Engineer: The target is a bacterial ABM domain-containing protein: MISLIVRLDVVPERREEFLAAITSNAASTFGDEPGCLRFDVCQSQTDPHHFVFYEIYRDEAALEAHRAAPHFAQWREAVARTVVPGSQVNTVTDLVLAHREGDKGGVTA

The starting design is this 73-residue minibinder: NNGSMAGMSESEKREERTKTFRINISVQKLLIEQVEALLASGKASGEQRARHEAQLAQLKADLRMDRRLLAAQ

The predicted pose of the binder on its target:
């Protein structure tokens, strides 16, 4: 499994447009792509324009399917308008260990 | 289940993927131009410049991937 950590800064005047776009992309990615296992959107507590995404994909084929999705293309168009140029940093990692909220109390999802 | 694609033929699915990859390539080029303009402006230095150079390299790698995926349709 592949974990993807995205960090970026949002153009302040475009923050509402950004939030709408990432909400839609995250929901479609998790809902429509069987190879997407997690998509979390986080906002910095000290800088309201700094965001972090935490994403989990099954494998490289899942990442390719993600790039093929129509909602990804719509998201990339929004990035060009809403994200501060040069601010986005992507870190790709191998997922070594993960715990799931549903595992507490013997529930598996 | 991907209900939005369920009624499509293989040819229609291929057309949708091709359209998506062409959009991705167009946007990727725009993002590359934005970072190239930052580097050319001379406003970034030190670690900030290195981050922009790394981001540019990643954007170009993504563009190569999108082109390969388009060619495979």
């Amino acid at each position: 499994m592949i974990s993807l950590i995205v960090r970026l800064d949002v153009v302040p005047e475009r923050r509402e447009e950004f939030l709408a776009a990432i909400t839609s992309n995250a929901a479609s990615t998790f809902g429509d792509e069987p190879g997407c296992l997690r998509f979390d959107v986080c906002q910095s507590q000290t800088d309201p324009h700094h965001f972090v995404f935490y994403e989990i994909y099954r494998d490289e084929a899942a990442l390719e399917a993600h790039r093929a999705a129509p909602h990804f293309a719509q998201w990339r168009e929004a990035v060009a308008r809403t994200v501060v140029p040069g601010s986005q940093v992507n870190t790709v990692t191998d997922l070594v260990l993960a715990h799931r909220e549903g595992d507490k109390g013997g529930v598996t999802a | 289940n991907n209900g939005s694609m369920a009624g499509m033929s293989e040819s229609e699915k291929r057309e949708e993927r091709t359209k998506t990859f062409r959009i991705n390539i167009s946007v990727q080029k725009l993002l590359i131009e934005q970072v190239e303009a930052l580097l050319a402006s001379g406003k970034a230095s030190g670690e900030q410049r290195a981050r922009h150079e790394a981001q540019l390299a990643q954007l170009k790698a993504d563009l190569r991937m999108d082109r390969r995926l388009l060619a495979a349709q």

How does it sit?

Analyst: All structures and outcomes here are computed, and none is measured. Binder helix 1 lies along the target's helical stretch from R67 to A80 and reaches its loop at P85. Helix 2 hydrogen-bonds to the backbone of target G86 and Q88, then passes target R67 and E64.

Engineer: Binder S4 is in a loop, with no steady target contact. Suppose S4A were present. Would predicted binding be poorer?

Analyst: No, about as good as before. Alanine makes no lasting contact either, so the start remains the parent sequence.

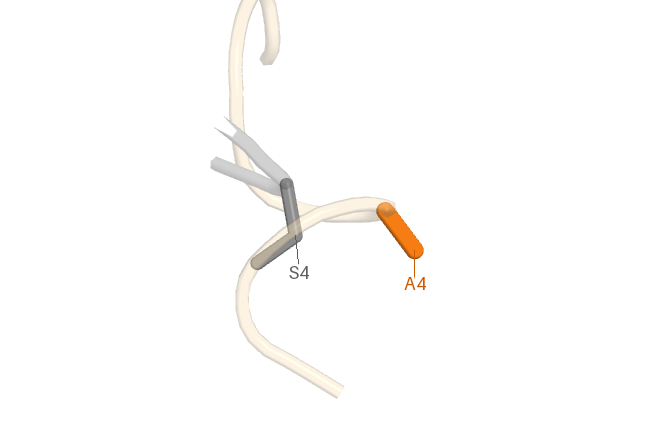
S4A, with the old binder laid onto the new pose and the old side chain gray, the new orange; target residues would be blue, but none is close enough to draw. Each close-up shows one of several predicted models, with close polar atoms joined by dashes; some don't hold up in repeat predictions, and the text doesn't count them.

Engineer: R51, on helix 2, only grazes target V89. Will R51Y let the binder engage more strongly in the model?

Analyst: No, less strongly, so it is dropped. Tyrosine packs against V89 and binder M65 meets target R67, but binder L38 loses target P85. The ring may gain its contact at the expense of the fit nearby.

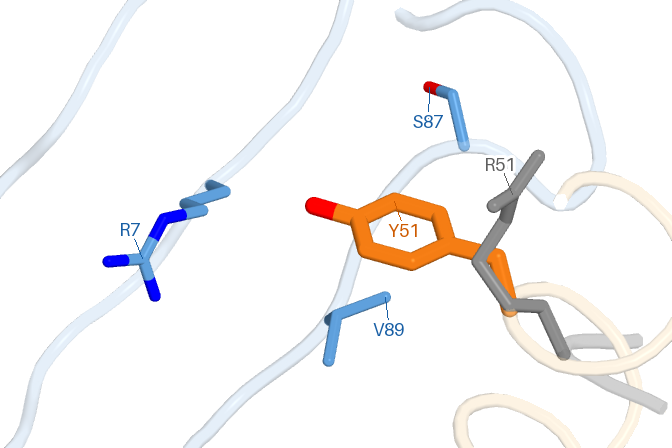
R51Y beside target R7, S87 and V89.

Engineer: T20, on helix 1, rests on target A68. Up, down or flat: how does T20A/R51Q affect predicted binding?

Analyst: Up, and this mutant becomes the parent sequence. A20 still touches A68, and binder R17 joins it. Q51 packs against target V89 and hydrogen-bonds to the backbone of G86. A smaller residue may let helix 1 settle while the amide anchors helix 2, but neither edit can be credited alone.

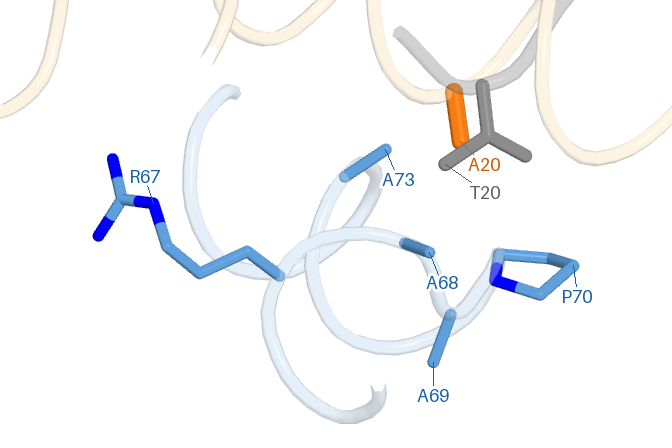
T20A beside target R67, A68, A69, P70 and A73.

Engineer: N24, on helix 1, hydrogen-bonds to the backbone of target R67 and packs against F72. Which direction does predicted affinity move with N24E?

Analyst: Sharply downward, and the model cannot place the binder reliably. Glutamate is longer, charged and unable to donate a side-chain hydrogen bond, so it probably cannot stand in for asparagine.

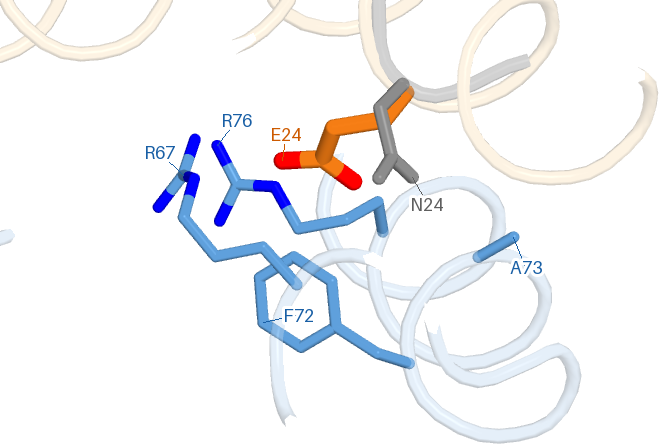
N24E laid onto the earlier design's pose, with target R67, F72, A73 and R76.

Engineer: L69, on helix 2, lies against target E64. True or false: L69V would boost predicted affinity.

Analyst: False; it falls steeply, and no dependable pose emerges. Valine is shorter and less suited to a helix, which may weaken this end of the interface.

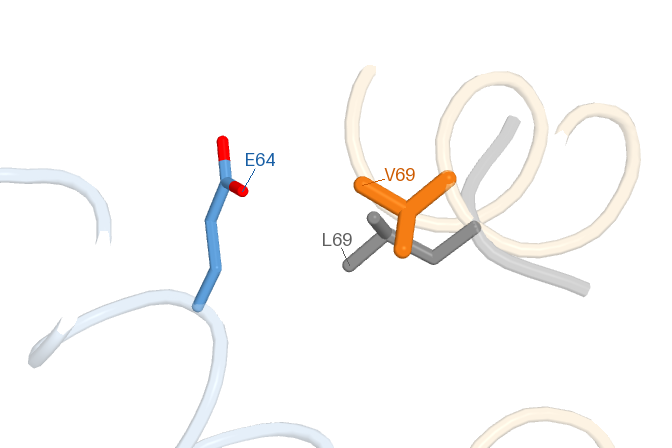
L69V with target E64.

Engineer: I23, next to N24, packs against target A73 and E77. Would you expect I23V/N24D to destabilise the complex?

Analyst: Yes, the prediction is much worse, and the docking is uncertain. Aspartate keeps asparagine's size but loses its hydrogen-bond donor, while valine trims the packing. Either could be responsible.

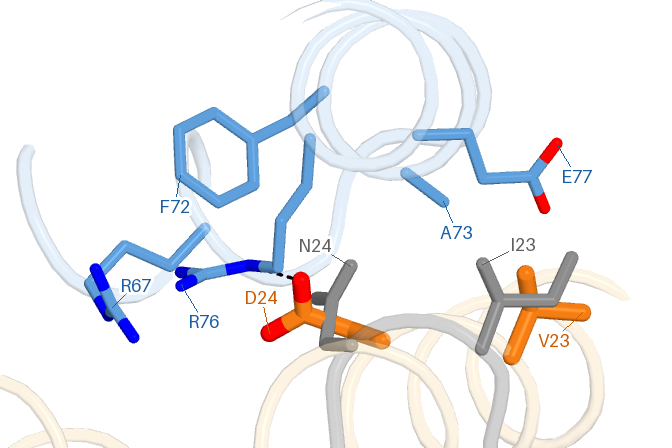
I23V/N24D among target R67, F72, A73, R76 and E77.

Engineer: Suppose N24Q were present, keeping an amide where the binder meets target R67 and F72. Would predicted binding be poorer?

Analyst: Yes, far poorer, with no trustworthy pose. Glutamine adds only one methylene, which suggests that reach matters here as well as chemistry.

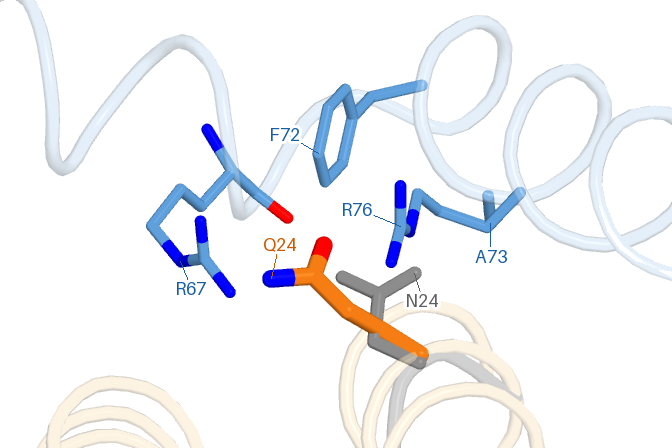
N24Q laid onto the earlier design's pose, with target R67, F72, A73 and R76.

Engineer: On helix 2, D62 forms a salt bridge with target R67, which M65 just brushes. Will D62F/M65Y strengthen modelled binding?

Analyst: No, it weakens greatly. Both rings pack against R67, Y65 hydrogen-bonds to target E64, and binder Q58 reaches the backbone of target N90. These gains apparently cannot replace the salt bridge, though the two edits' effects cannot be separated.

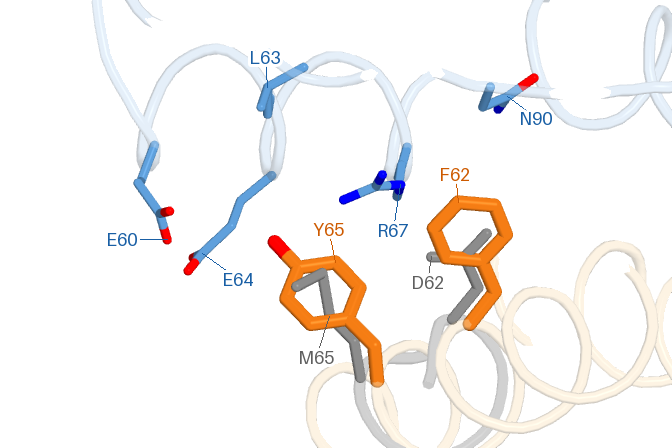
D62F/M65Y with target E60, L63, E64, R67 and N90.

Engineer: Up, down or flat: how does L69R, replacing the leucine against target E64, affect predicted binding?

Analyst: Down, a long way. R69 forms a salt bridge with E64 but brings positive charge close to target R67, and binder D62 and D66 both lose their bridges to that arginine. One new pair seems to cost the existing network.

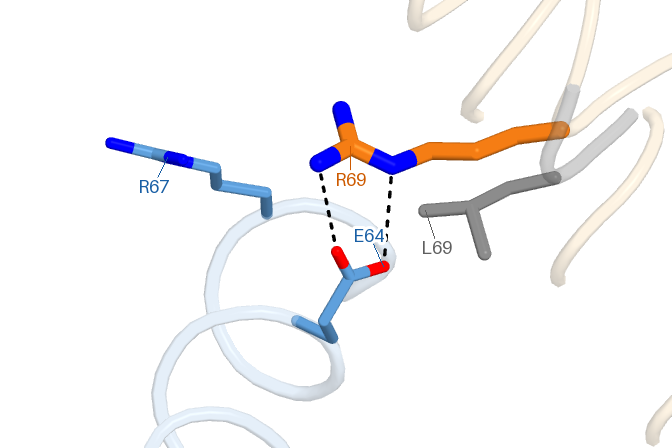
L69R with target E64 and R67.

Engineer: The parent sequence has A20 against target A68. Which direction does predicted affinity move with A20I?

Analyst: Steeply downward. Isoleucine touches target A68 and P70, but binder R17 loses A68 and N24 loses F72, while N24 and D66 gain contacts with target R76. The bulk probably pushes helix 1 out of its seat.

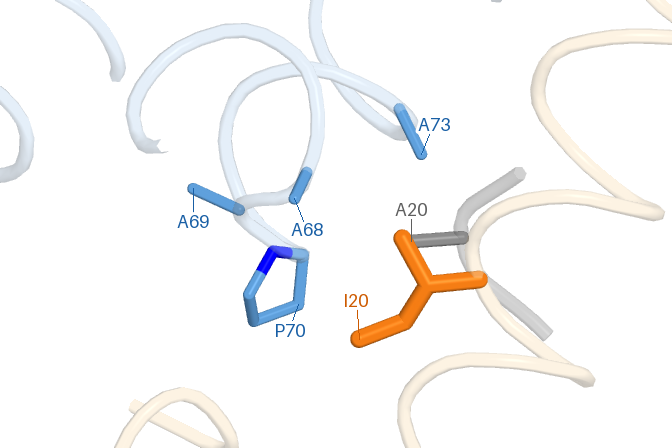
A20I beside target A68, A69, P70 and A73.

Engineer: D66, on helix 2, also forms a salt bridge with target R67. True or false: D66L would boost predicted affinity.

Analyst: False; it drops heavily, leaving no convincing pose. Leucine cannot balance arginine's charge, so that pairing looks important. The parent sequence still carries only T20A/R51Q.

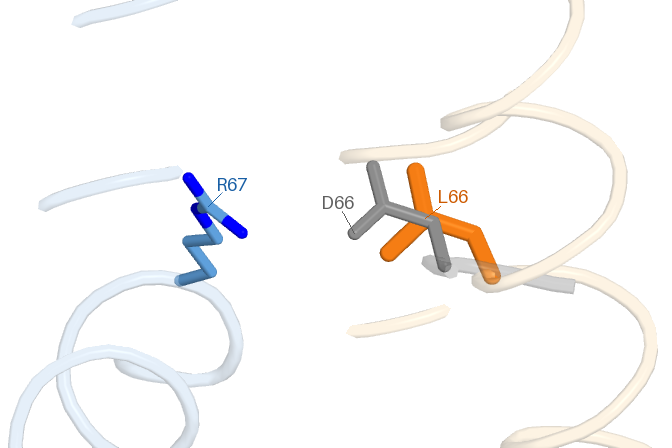
D66L with target R67.

Engineer: Q58, on helix 2, has no lasting target contact. Would you expect Q58N to destabilise the complex?

Analyst: No, it is predicted to be stabilised, and Q58N joins the parent sequence. N58 packs against target N90 and hydrogen-bonds to its backbone. Binder A54 meets target V89, Q51 shifts from V89 to S87, and Q55 bonds to the S87 backbone. The shorter amide seems to fit this strand and let helix 2 settle against it.

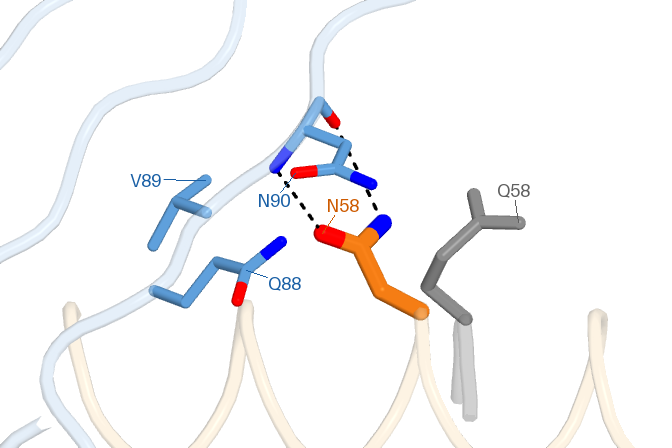
Q58N beside target Q88, V89 and N90.

Engineer: Q28, on helix 1, hydrogen-bonds to target R76. Suppose Q28D were present. Would predicted binding be poorer?

Analyst: No, better, and the edit is carried forward. D28 forms salt bridges with both target R67 and R76. A negative charge shared by two arginines plausibly offers more than one neutral hydrogen bond.

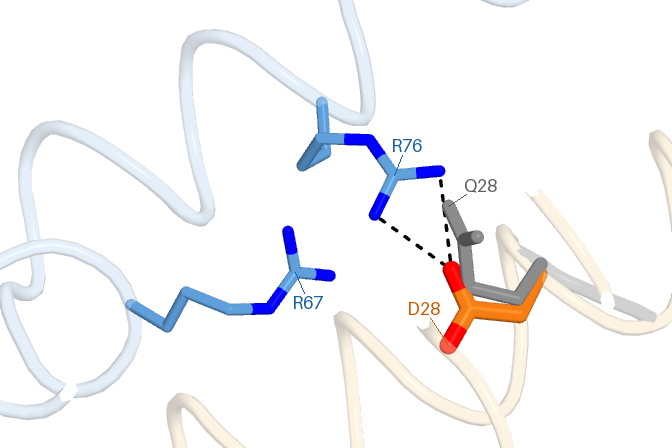
Q28D with target R67 and R76.

Engineer: L69 still rests on target E64. In this parent sequence, will L69V give stronger modelled binding?

Analyst: No, weaker, though less drastically than before. This time the binder keeps a pose, with valine touching E64. The improved contacts elsewhere may cushion the change, but leucine stays.

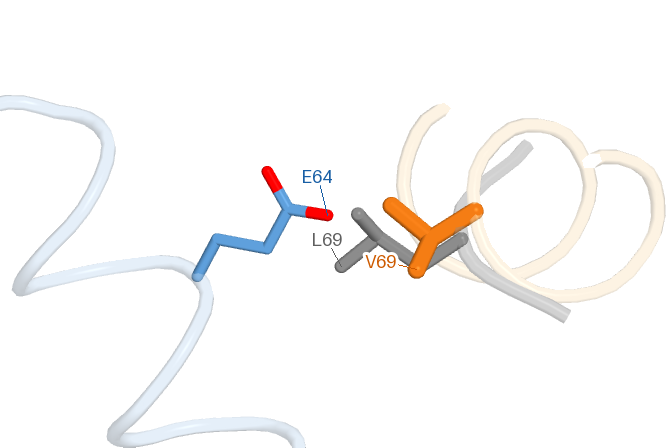
L69V in the updated parent sequence, with target E64.

Engineer: S4 has no steady contact, and N58 holds target N90. Up, down or flat: how does S4N/N58S affect predicted binding?

Analyst: Far down. Neither new residue keeps a target contact. Binder A54 loses target V89, H52 loses its bond to G86, and Q51 returns to G86 and V89. Serine is probably too short to reach N90, although S4N cannot be ruled out as a contributor.

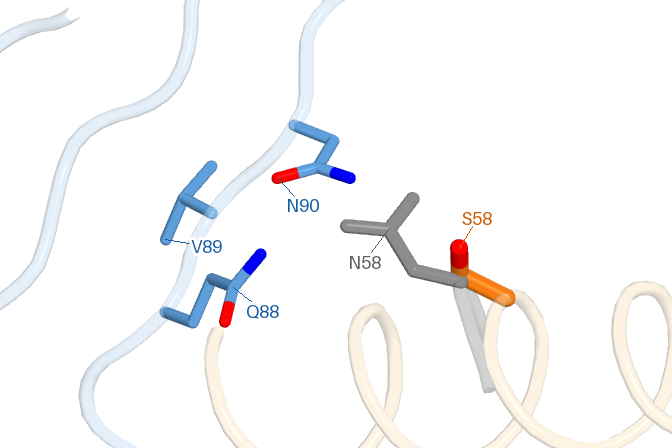
N58S beside target Q88, V89 and N90.

Engineer: N24 contacts target R67 and F72, and Q51 lies against S87. Which direction does predicted affinity move with N24W/Q51S?

Analyst: Strongly downward, with no reliable placement. Tryptophan is likely too large for a site that rejects even glutamine, but the part played by Q51S is unknown.

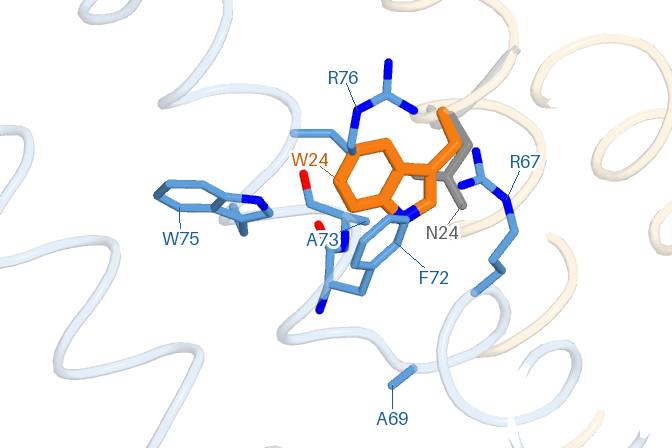
N24W laid onto the earlier design's pose, with target R67, A69, F72, A73, W75 and R76.

Engineer: Neither N2, in the loop, nor E33, on helix 1, has a steady target contact. True or false: N2G/E33K would boost predicted affinity.

Analyst: False; it stays level. Both positions remain off the interface, which probably explains why even a charge reversal goes unnoticed. The parent sequence is unchanged.

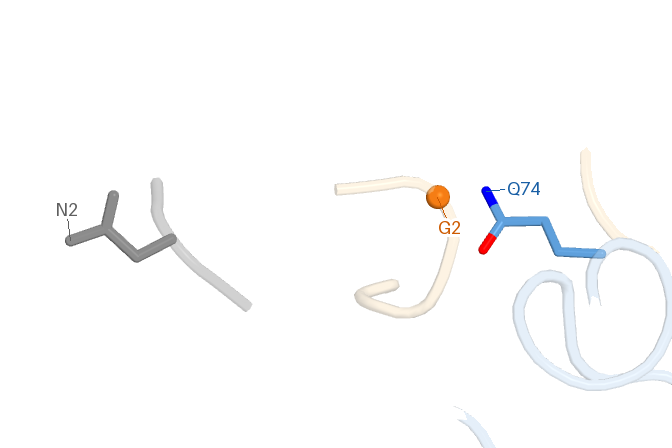
N2G, with the old binder laid onto the new pose and target Q74 drawn.

Engineer: M5, in the loop, skims target P70. Would you expect M5F to destabilise the complex?

Analyst: No, predicted stability stays about the same, so it is not kept. Phenylalanine packs against P70, while binder H52 loses its bond to the backbone of target G86. The two may offset each other.

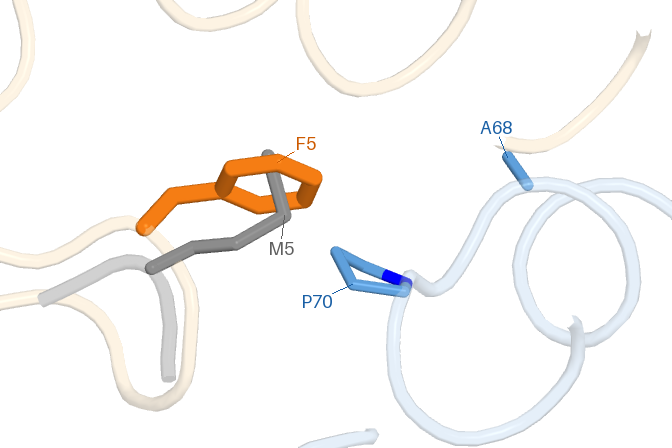
M5F beside target A68 and P70.

Engineer: Which design is best overall?

Analyst: The one carrying T20A/Q28D/R51Q/Q58N. It is predicted to bind far better than the start, with a confidently modelled interface.

Its sequence is: NNGSMAGMSESEKREERTKAFRINISVDKLLIEQVEALLASGKASGEQRAQHEAQLANLKADLRMDRRLLAAQ

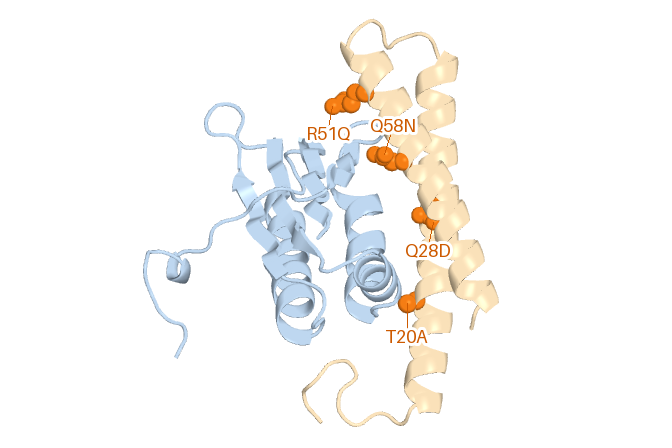
The whole final complex, with the target pale blue, the binder pale orange and side chains that differ from the start as orange spheres.

Engineer: What does this target want from a binder?

Analyst: The predictions favor acidic side chains around its arginines: binder D28 pairs with target R67 and R76, and D62 and D66 with R67. They favor asparagine at binder 24, against the R67 backbone and F72, and at 58, against the N90 backbone. Binder Q51, H52 and Q55 line the target's G86 to Q88 loop. Nonpolar packing comes from binder F21, I23, V27 and L31 along the target's helical face, and from leucine at 69 against target E64, with a small residue preferred at binder 20.

They argue against replacing N24, adding bulk at 20, putting tyrosine at 51, shortening L69, removing the helix 2 aspartates or bringing positive charge near target R67. Edits confined to the binder's N-terminal loop or other positions off the interface show little predicted effect.